Shaping a nanobody against the S1 motif domain of exoribonuclease 2

A lone tyrosine sits among the valines, isoleucines and charged side chains on one face of our target, the S1 motif domain of exoribonuclease 2 from Vibrio vulnificus. Facing it is a nanobody with three binding loops, CDR1, CDR2 and CDR3.

The target: QTLFTGEIFDINRAGMRIRLLENGAAAFIPGSLIIDNKERIECNGDLGTVSIDKEVVYKLGDVLEVVLADVNQENRSLVAKPT

The starting nanobody: QVQLVESGGGSVQAGGSLRLSCAASGKTSSTAPYGWFRQAPGKEREGVAALGTRSGNTYYADSVKGRFTVSLDNAKNTVYLQMNSLKPEDTALYYCAARNRATIDYLEPETYSYWGQGTQVTVSA

In silico complex, binder last:
């Protein structure tokens, strides 16, 4: 799997949007691909944070390593997941 | 909140080895990175080695690459720093640190929130 580097530029209740530094493309990381347990994760767009077990794990502007998981056929967007 | 207690420091001749331990307690995320940092007198604190527990990847300062190894024992919540082929320039106060953030700046002290008291390492010529 090819590793990419993503910078978080947006956080909403569904997950995080990142820009891939290697090619400038945008990708989406759904909360379910951060941790497969909805009760443990909170994506807070007002604070610009993603928390697991009430501890902040990601913030706007953070850079993380990802792999591309899929292409969202419905809205033609890339899906990524943290490694 | 996380509490970190370092141990294993001491004095050793150049070329020797030491293993530092960092016992972590409190609420810790299994994905939280850990880092080892050091500060010599009159110098700024610098990153030495870090472990990204989510990916299992390890990160090292160029000055210690090939000589130091960071590892984690999940069962004991204990992070280790194996230091081989020690040099006098490795003399410093060594700190264990933890954070909840998953950013890739693993060797940058300002990204860490929890710090131990430090353990002294002294390497004689």
């Amino acid at each position: 799997q090819t590793l990419f580097t993503g910078e978080i530029f947006d956080i909403n209740r569904a997950g995080m949007r990142i820009r891939l530094l290697e090619n400038g493309a945008a990708a989406f990381i759904p909360g379910s691909l951060i941790i497969d347990n909805k009760e443990r994760i909170e994506c807070n767009g007002d604070l610009g944070t993603v928390s697991i077990d009430k501890e902040v794990v990601y913030k706007l502007g953070d850079v993380l390593e990802v792999v591309l998981a899929d292409v969202n056929q419905e809205n033609r967007s890339l899906v990524a997941k943290p490694t | 909140q996380v509490q970190l207690v370092e141990s294993g420091g001491g004095s050793v001749q150049a070329g020797g080895s030491l293993r530092l331990s960092c016992a972590a307690s409190g609420k810790t995320s299994s994905t939280a990175p850990y880092g080892w940092f050091r500060q010599a007198p009159g110098k700024e604190r610098e990153g030495v080695a870090a472990l990204g527990t989510r990916s299992g990847n390890t990160y090292y300062a160029d000055s210690v690459k090939g000589r130091f190894t960071v590892s984690l024992d999940n069962a004991k919540n204990t992070v280790y720093l194996q230091m081989n082929s020690l040099k006098p320039e490795d003399t410093a106060l060594y700190y264990c640190a933890a954070r909840n953030r998953a950013t890739i700046d693993y060797l940058e002290p300002e990204t860490y929130s929890y710090w131990g008291q430090g353990t002294q390492v002294t390497v004689s010529a």

Every verdict on binding is computed from a predicted structure, and nothing is measured. Numbering runs sequentially along each chain, not by an antibody scheme, and residues belong to the nanobody unless assigned to the target. Each round mutates the best design so far, the parent sequence, and is judged against it.

1. In what direction, if any, does N100Y in CDR3 move predicted binding? Upward. The asparagine hydrogen-bonds to target E55; the tyrosine gives up that bond but still rests against the glutamate. CDR1 gains hydrogen bonds to target R40 and D53 while R54 loses some contacts, so the benefit may be indirect. We carry Y100 forward.

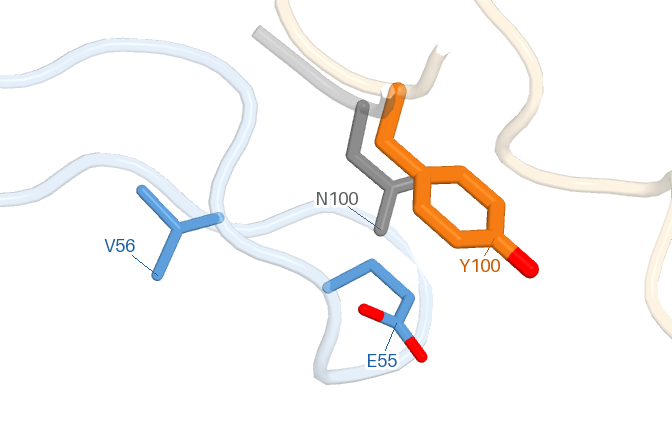
N100Y beside target E55 and V56, with the old side chain gray, the new one orange and target residues blue. Dashes in these pictures mark polar contacts in a single prediction; the discussion ignores those that don't recur across predictions.

2. Is the effect of P33A/A102G/I104K on modelled affinity positive, negative, or null? Positive. In CDR3, G102 and K104 preserve the backbone hydrogen bonds to target V57 and V63. Contact with target Y58 and L64 goes, and the lysine reaches target T5. Position 33 in CDR1 has no stable contact either way. We cannot divide the credit, and all three join the parent sequence.

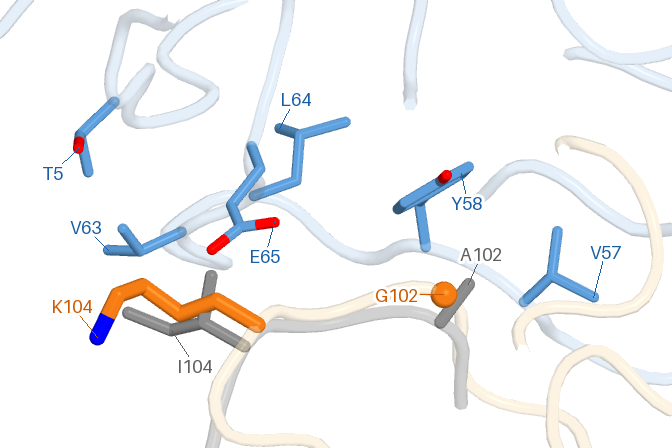
I104K and A102G with target T5, V57, Y58, V63 and L64.

3. How would you evaluate K104R? Predicted affinity decreases. Arginine retains the lysine's contacts and also lies against target L64 and E65, so the contacts do not explain the loss. Touching more of the target is no guarantee of improvement, and K104 stays.

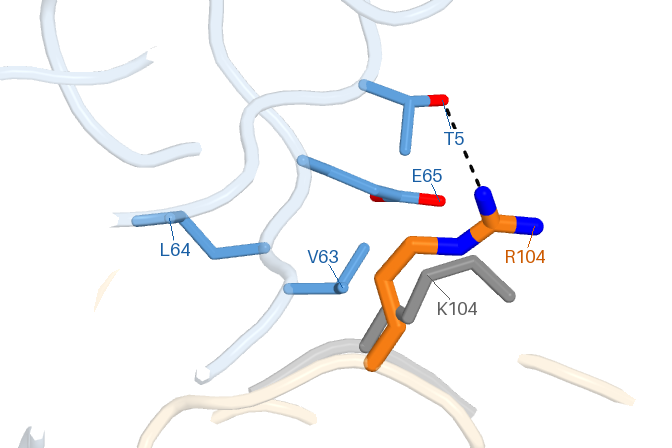
K104R with target T5, V63, L64 and E65.

4. Which way, if at all, does S30D in CDR1 move computed binding? Downward. Serine hydrogen-bonds to target D53 and the backbone of target I52. Aspartate forms a salt bridge with target R40, but brings its negative charge close to target D53. The nanobody shifts, and K27 loses its salt bridge to target E55. Repulsion and lost bonds probably outweigh the new pairing.

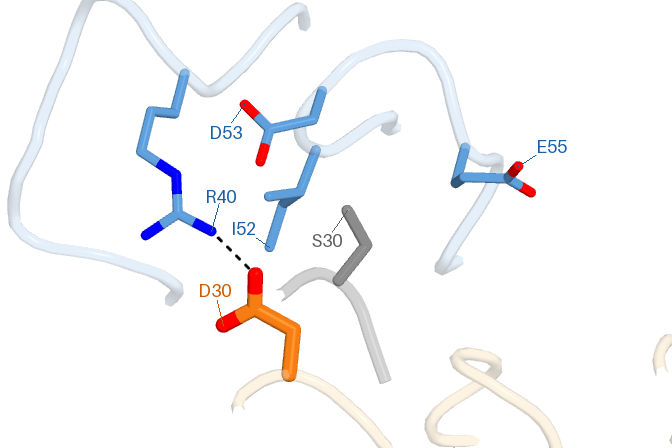
S30D among target R40, I52, D53 and E55.

5. Is the predicted effect of Y59I/R101A/T103S positive, negative, or null? Strongly negative, with no reliable placement of the nanobody. In the parent sequence, Y59 in CDR2 hydrogen-bonds to target E65, while in CDR3, R101 forms a salt bridge with target D62 and T103 leans on that same aspartate. Removing the hydroxyl and the charge plausibly hurts, but no single mutation can be blamed.

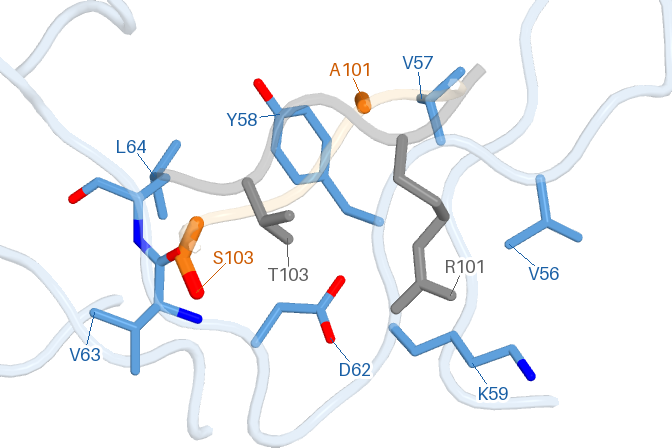
R101A and T103S overlaid on the parent pose, near target V57, K59 and D62.

6. What do you expect S29E/S30K/Y100I to do to affinity? It drops sharply in the prediction, and no convincing complex emerges. Both CDR1 serines hydrogen-bond to target D53 in the parent sequence, and Y100 rests on target E55. Long, charged side chains may fit poorly where small hydroxyls sit, though the three effects are entangled.

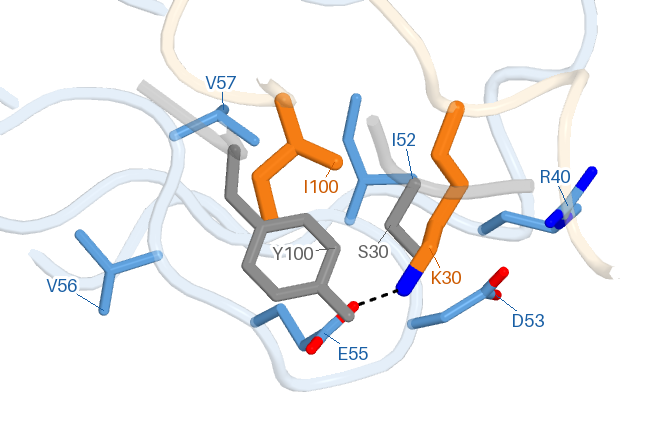
S30K and Y100I with target R40, I52, D53 and E55.

7. In what direction, if any, does A32L move modelled binding? Upward, by a large margin. This CDR1 alanine has no lasting contact, whereas leucine reaches target V57 and Y58, our lone tyrosine. Covering these hydrophobic side chains is the likely benefit. R54 also gains bonds to target I34 and K81, although CDR1 gives up some polar contacts. L32 enters the parent sequence.

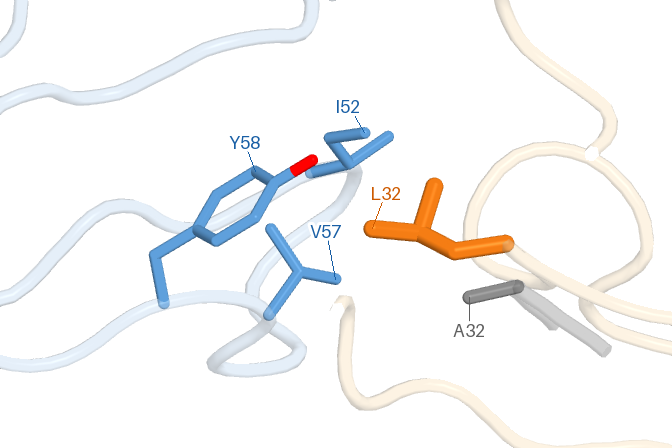
A32L with target I52, V57 and Y58.

8. Is S30T/Y100D/T103S positive, negative, or neutral for computed affinity? Negative. T30 lacks the serine's hydrogen bond to the backbone of target I52, and D100 no longer rests on target E55, perhaps because the two acids repel. Position 103 stays at the fringe of the interface, and L32 slips off target V57. Any of these could contribute.

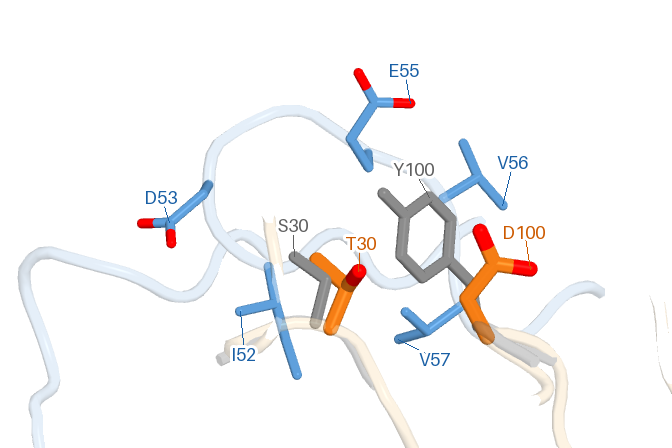
S30T and Y100D with target I52, E55, V56 and V57.

9. How would you judge D105E in CDR3? Predicted affinity decreases greatly, and the binding arrangement becomes uncertain. The mutation keeps the charge and adds just one methylene, at a position with no persistent target contact. The contacts offer no explanation.

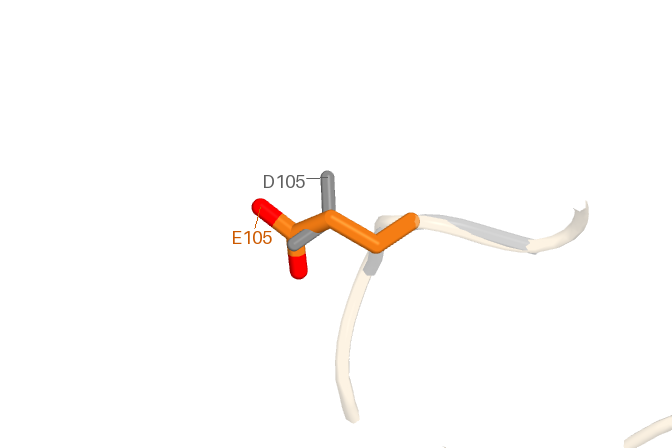
D105E overlaid on the parent pose, with no target residue near enough to draw.

10. Where, if anywhere, does K27N in CDR1 take predicted binding? Far downward. Lysine lies along target E55 and forms a salt bridge with it; the shorter, neutral asparagine hardly reaches it. S29 and S30 also lose their hydrogen bonds to target D53 and I52, respectively. New contacts elsewhere do not compensate, suggesting that the charge pair helps position the whole loop.

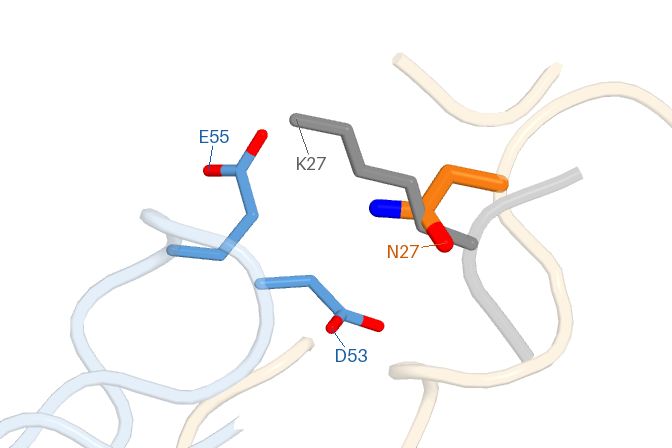
K27N with target D53 and E55.

11. Is the modelled effect of G102A positive, negative, or null? Strongly negative, with no dependable pose. Glycine bonds backbone to backbone with target V57, and an added methyl may crowd the interface or restrict the loop. Yet alanine makes that same bond in the starting design, so any such penalty presumably depends on mutations adopted since, perhaps A32L.

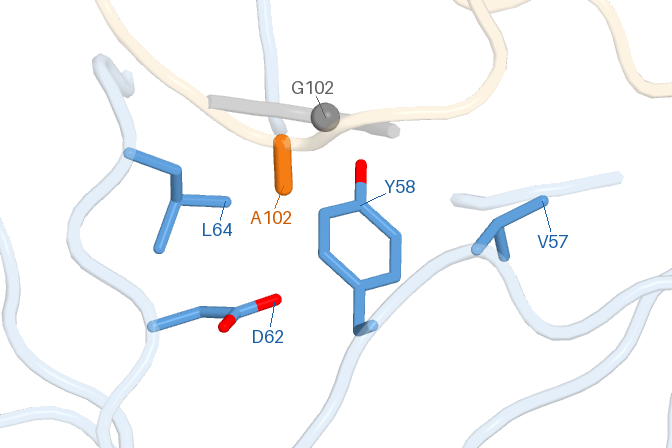
G102A overlaid on the parent pose, near target V57, Y58, D62 and L64.

12. What happens to computed affinity with K27R/S29W/Y106D? It falls steeply, and the nanobody cannot be placed with confidence. In the parent sequence, K27 pairs with target E55, S29 hydrogen-bonds to target R40 and D53, and Y106 in CDR3 touches target E65 while bonding to target T83. Bulk at 29 or an acid near target E65 could be responsible, but neither is tested alone.

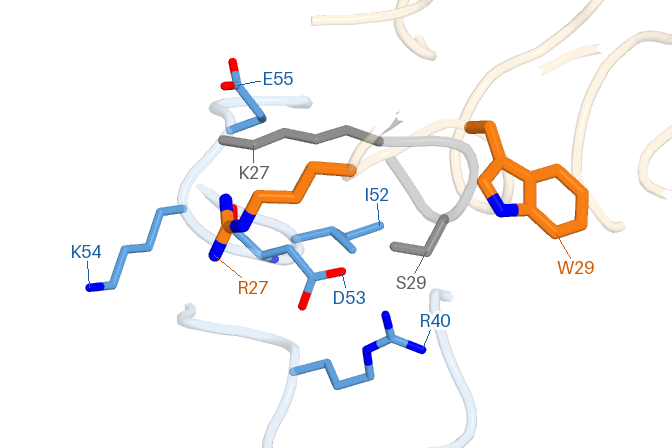
K27R and S29W overlaid on the parent pose, near target R40, D53 and E55.

13. In what direction, if any, does L32K move predicted binding? Sharply downward. Lysine abandons the leucine's place on target V57 and Y58 and only grazes target I52. The pose changes, with K27 switching its salt bridge from target E55 to target D53. A charged tip seems ill suited to this hydrophobic patch, where it would have to shed water.

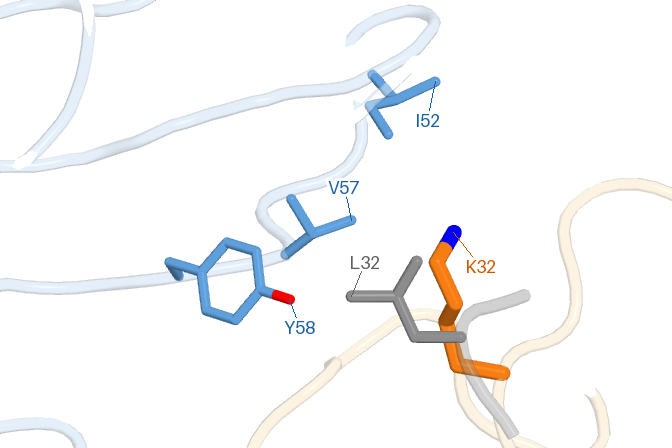
L32K with target I52, V57 and Y58.

14. Is the effect of R54Y in CDR2 on expected affinity positive, negative, or null? Negative by a wide margin, leaving no trustworthy pose. Arginine lies against target I34 and P82 and hydrogen-bonds to the backbone of the former, while its own backbone bonds to target K81. A rigid ring probably cannot reproduce that combination of flexible reach and hydrogen bonding.

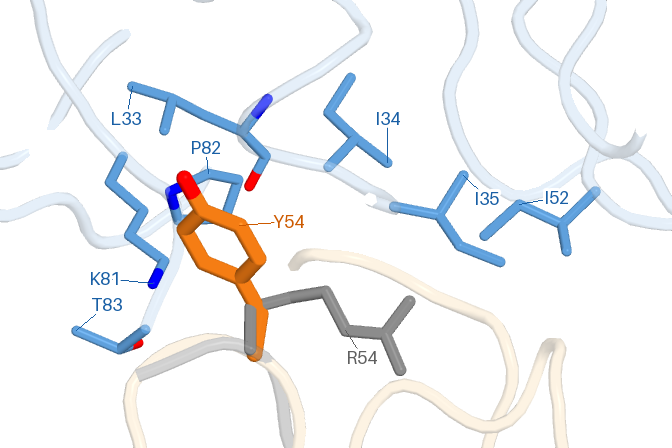
R54Y overlaid on the parent pose, near target I34, K81, P82 and T83.

15. How would you evaluate S55A/Y100N/D105E? Predicted affinity increases. In CDR2, A55 trades the serine's side-chain bond to target P82 for a backbone bond, keeps its hold on target T83 and touches target K81. G56, N57 and R101 gain hydrogen bonds to target T83, Q1 and V57, respectively. N100 merely brushes the target, and E105 makes no stable contact. Closer backbone pairing may explain the gain, but S55A is not isolated. All three are carried forward, although one reverses round 1 and another fares badly alone in round 9: context matters.

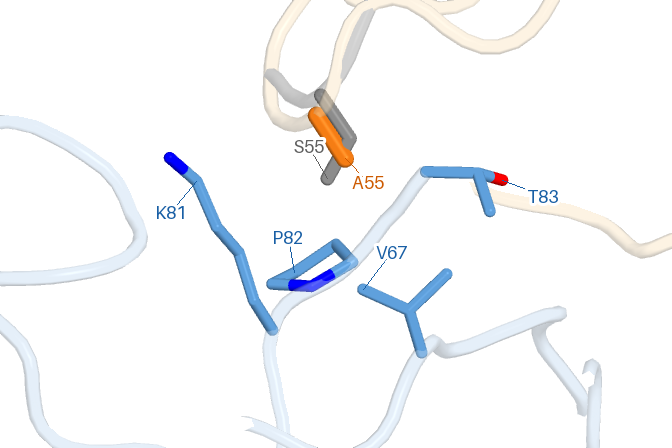
S55A with target V67, K81, P82 and T83.

16. Which way, if at all, does S29M move modelled binding? Far downward, with no well-defined complex. Serine hydrogen-bonds to target D53. Methionine has no hydroxyl to offer, and its longer, nonpolar chain is probably a poor match for this charged corner of the target.

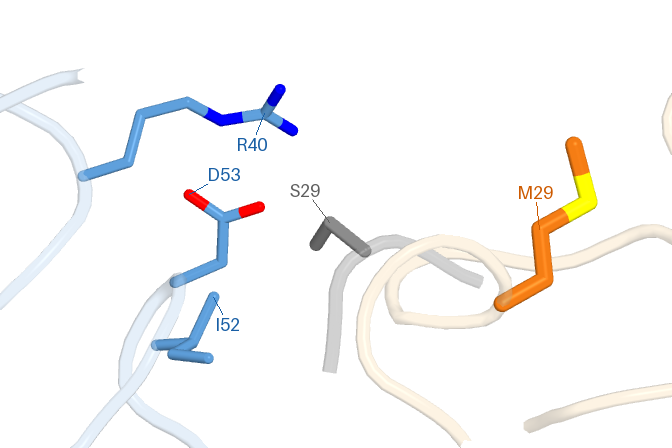
S29M overlaid on the parent pose, near target R40, I52 and D53.

17. Is the computed effect of S30T/L32I/N57I positive, negative, or null? Negative. T30 keeps the serine's contacts, while I32 holds target V57 but loses target Y58. In CDR2, I57 exchanges a hydrogen bond to target Q1 for nonpolar contact with target L3 and V67. The added hydrophobic contact apparently fails to cover the combined cost.

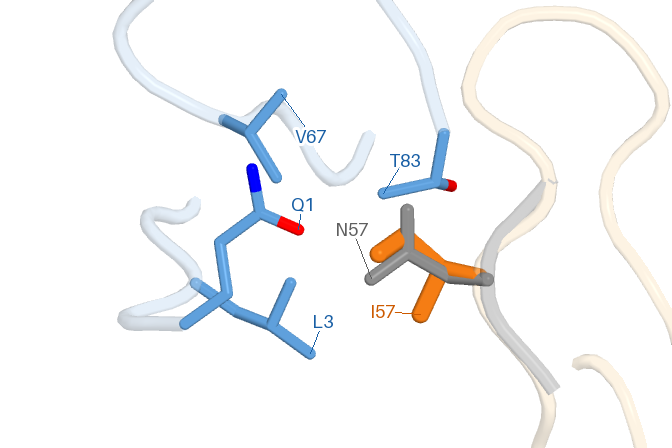
N57I with target Q1, L3, V67 and T83.

18. What does G52S/Y59W/Y106E do to predicted affinity? It lowers it greatly. S52 in CDR2 gains a hydrogen bond to target T83, but both tyrosines' bonds to that residue disappear. W59 also loses the bond to target E65 and rests on target L3 instead. E106 places a negative charge beside target E65, so repulsion may compound the loss of the hydroxyls.

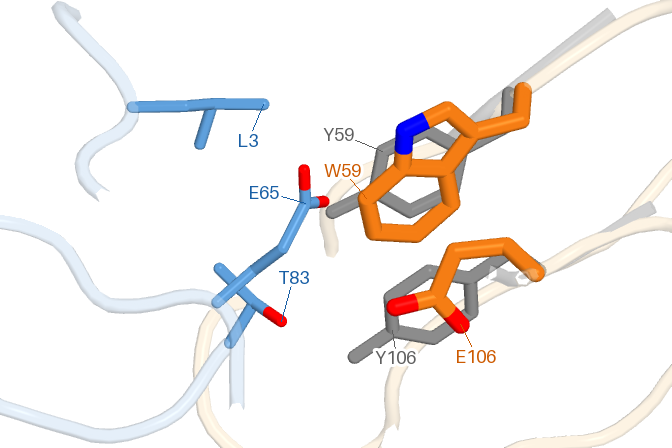
Y59W and Y106E with target L3, E65 and T83.

19. In what direction, if any, does S29D/L32I/Y59H move predicted binding? Downward. D29 gains a salt bridge to target R40, but faces target D53 with a like charge in place of a hydrogen bond, echoing round 4. Here I32 keeps both hydrophobic partners, and H59 bonds to target E65 but no longer to target T83. The cost may be shared.

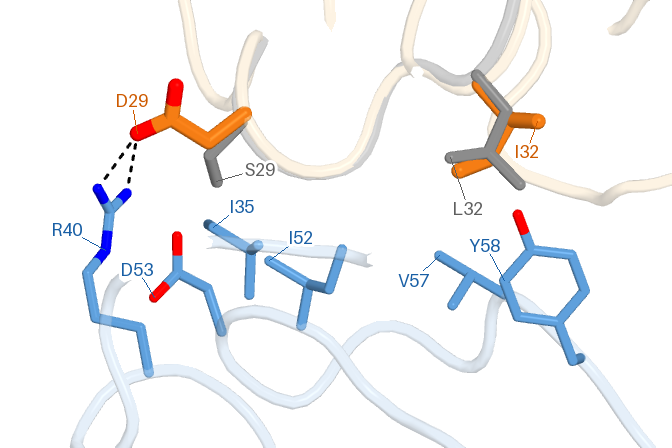
S29D and L32I with target R40, D53, V57 and Y58.

The best design is therefore the one from round 15. It carries A32L/P33A/S55A/A102G/I104K/D105E, has a confidently modelled interface and is predicted to bind far better than the start.

Its sequence: QVQLVESGGGSVQAGGSLRLSCAASGKTSSTLAYGWFRQAPGKEREGVAALGTRAGNTYYADSVKGRFTVSLDNAKNTVYLQMNSLKPEDTALYYCAARNRGTKEYLEPETYSYWGQGTQVTVSA

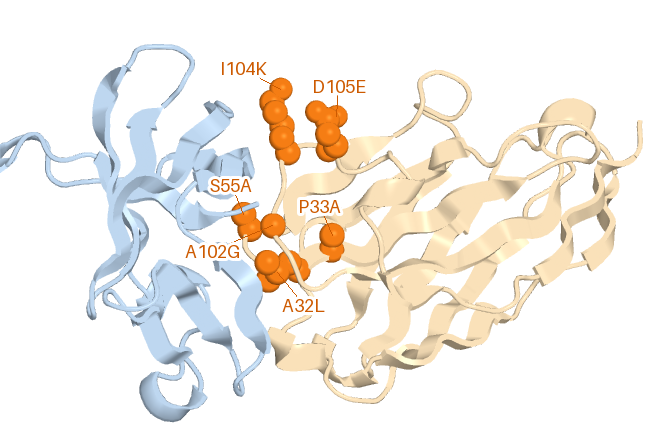
The final complex, with the target pale blue, the nanobody pale orange and side chains that differ from the start as orange spheres.

So what does this target want from a binder? In CDR1, the predictions favor leucine at 32 over target V57 and Y58, the clearest single gain. They also favor lysine at 27 to pair with target E55, and small serines at 29 and 30 beside target D53 and I52.

In CDR2, they favor arginine at 54 against target I34 and P82, and small residues at 55 and 56 whose backbones pair with the end of the target chain, an end that may look different in the full-length protein. Tyrosine at 59 hydrogen-bonds to target E65 and T83. In CDR3, the preferred design has arginine at 101 for target D62, glycine at 102 against the backbone of target V57, lysine at 104 on target T5 and tyrosine at 106 for target T83. The evidence for 55, 59, 101 and 106 comes only from combined mutations, and 56 is never varied.

The predictions disfavor acids near target D53 or E65, bulk at 29, a positive charge on the hydrophobic patch and tyrosine at 54. Even conservative mutations can be costly, so each is best judged in the sequence that will carry it.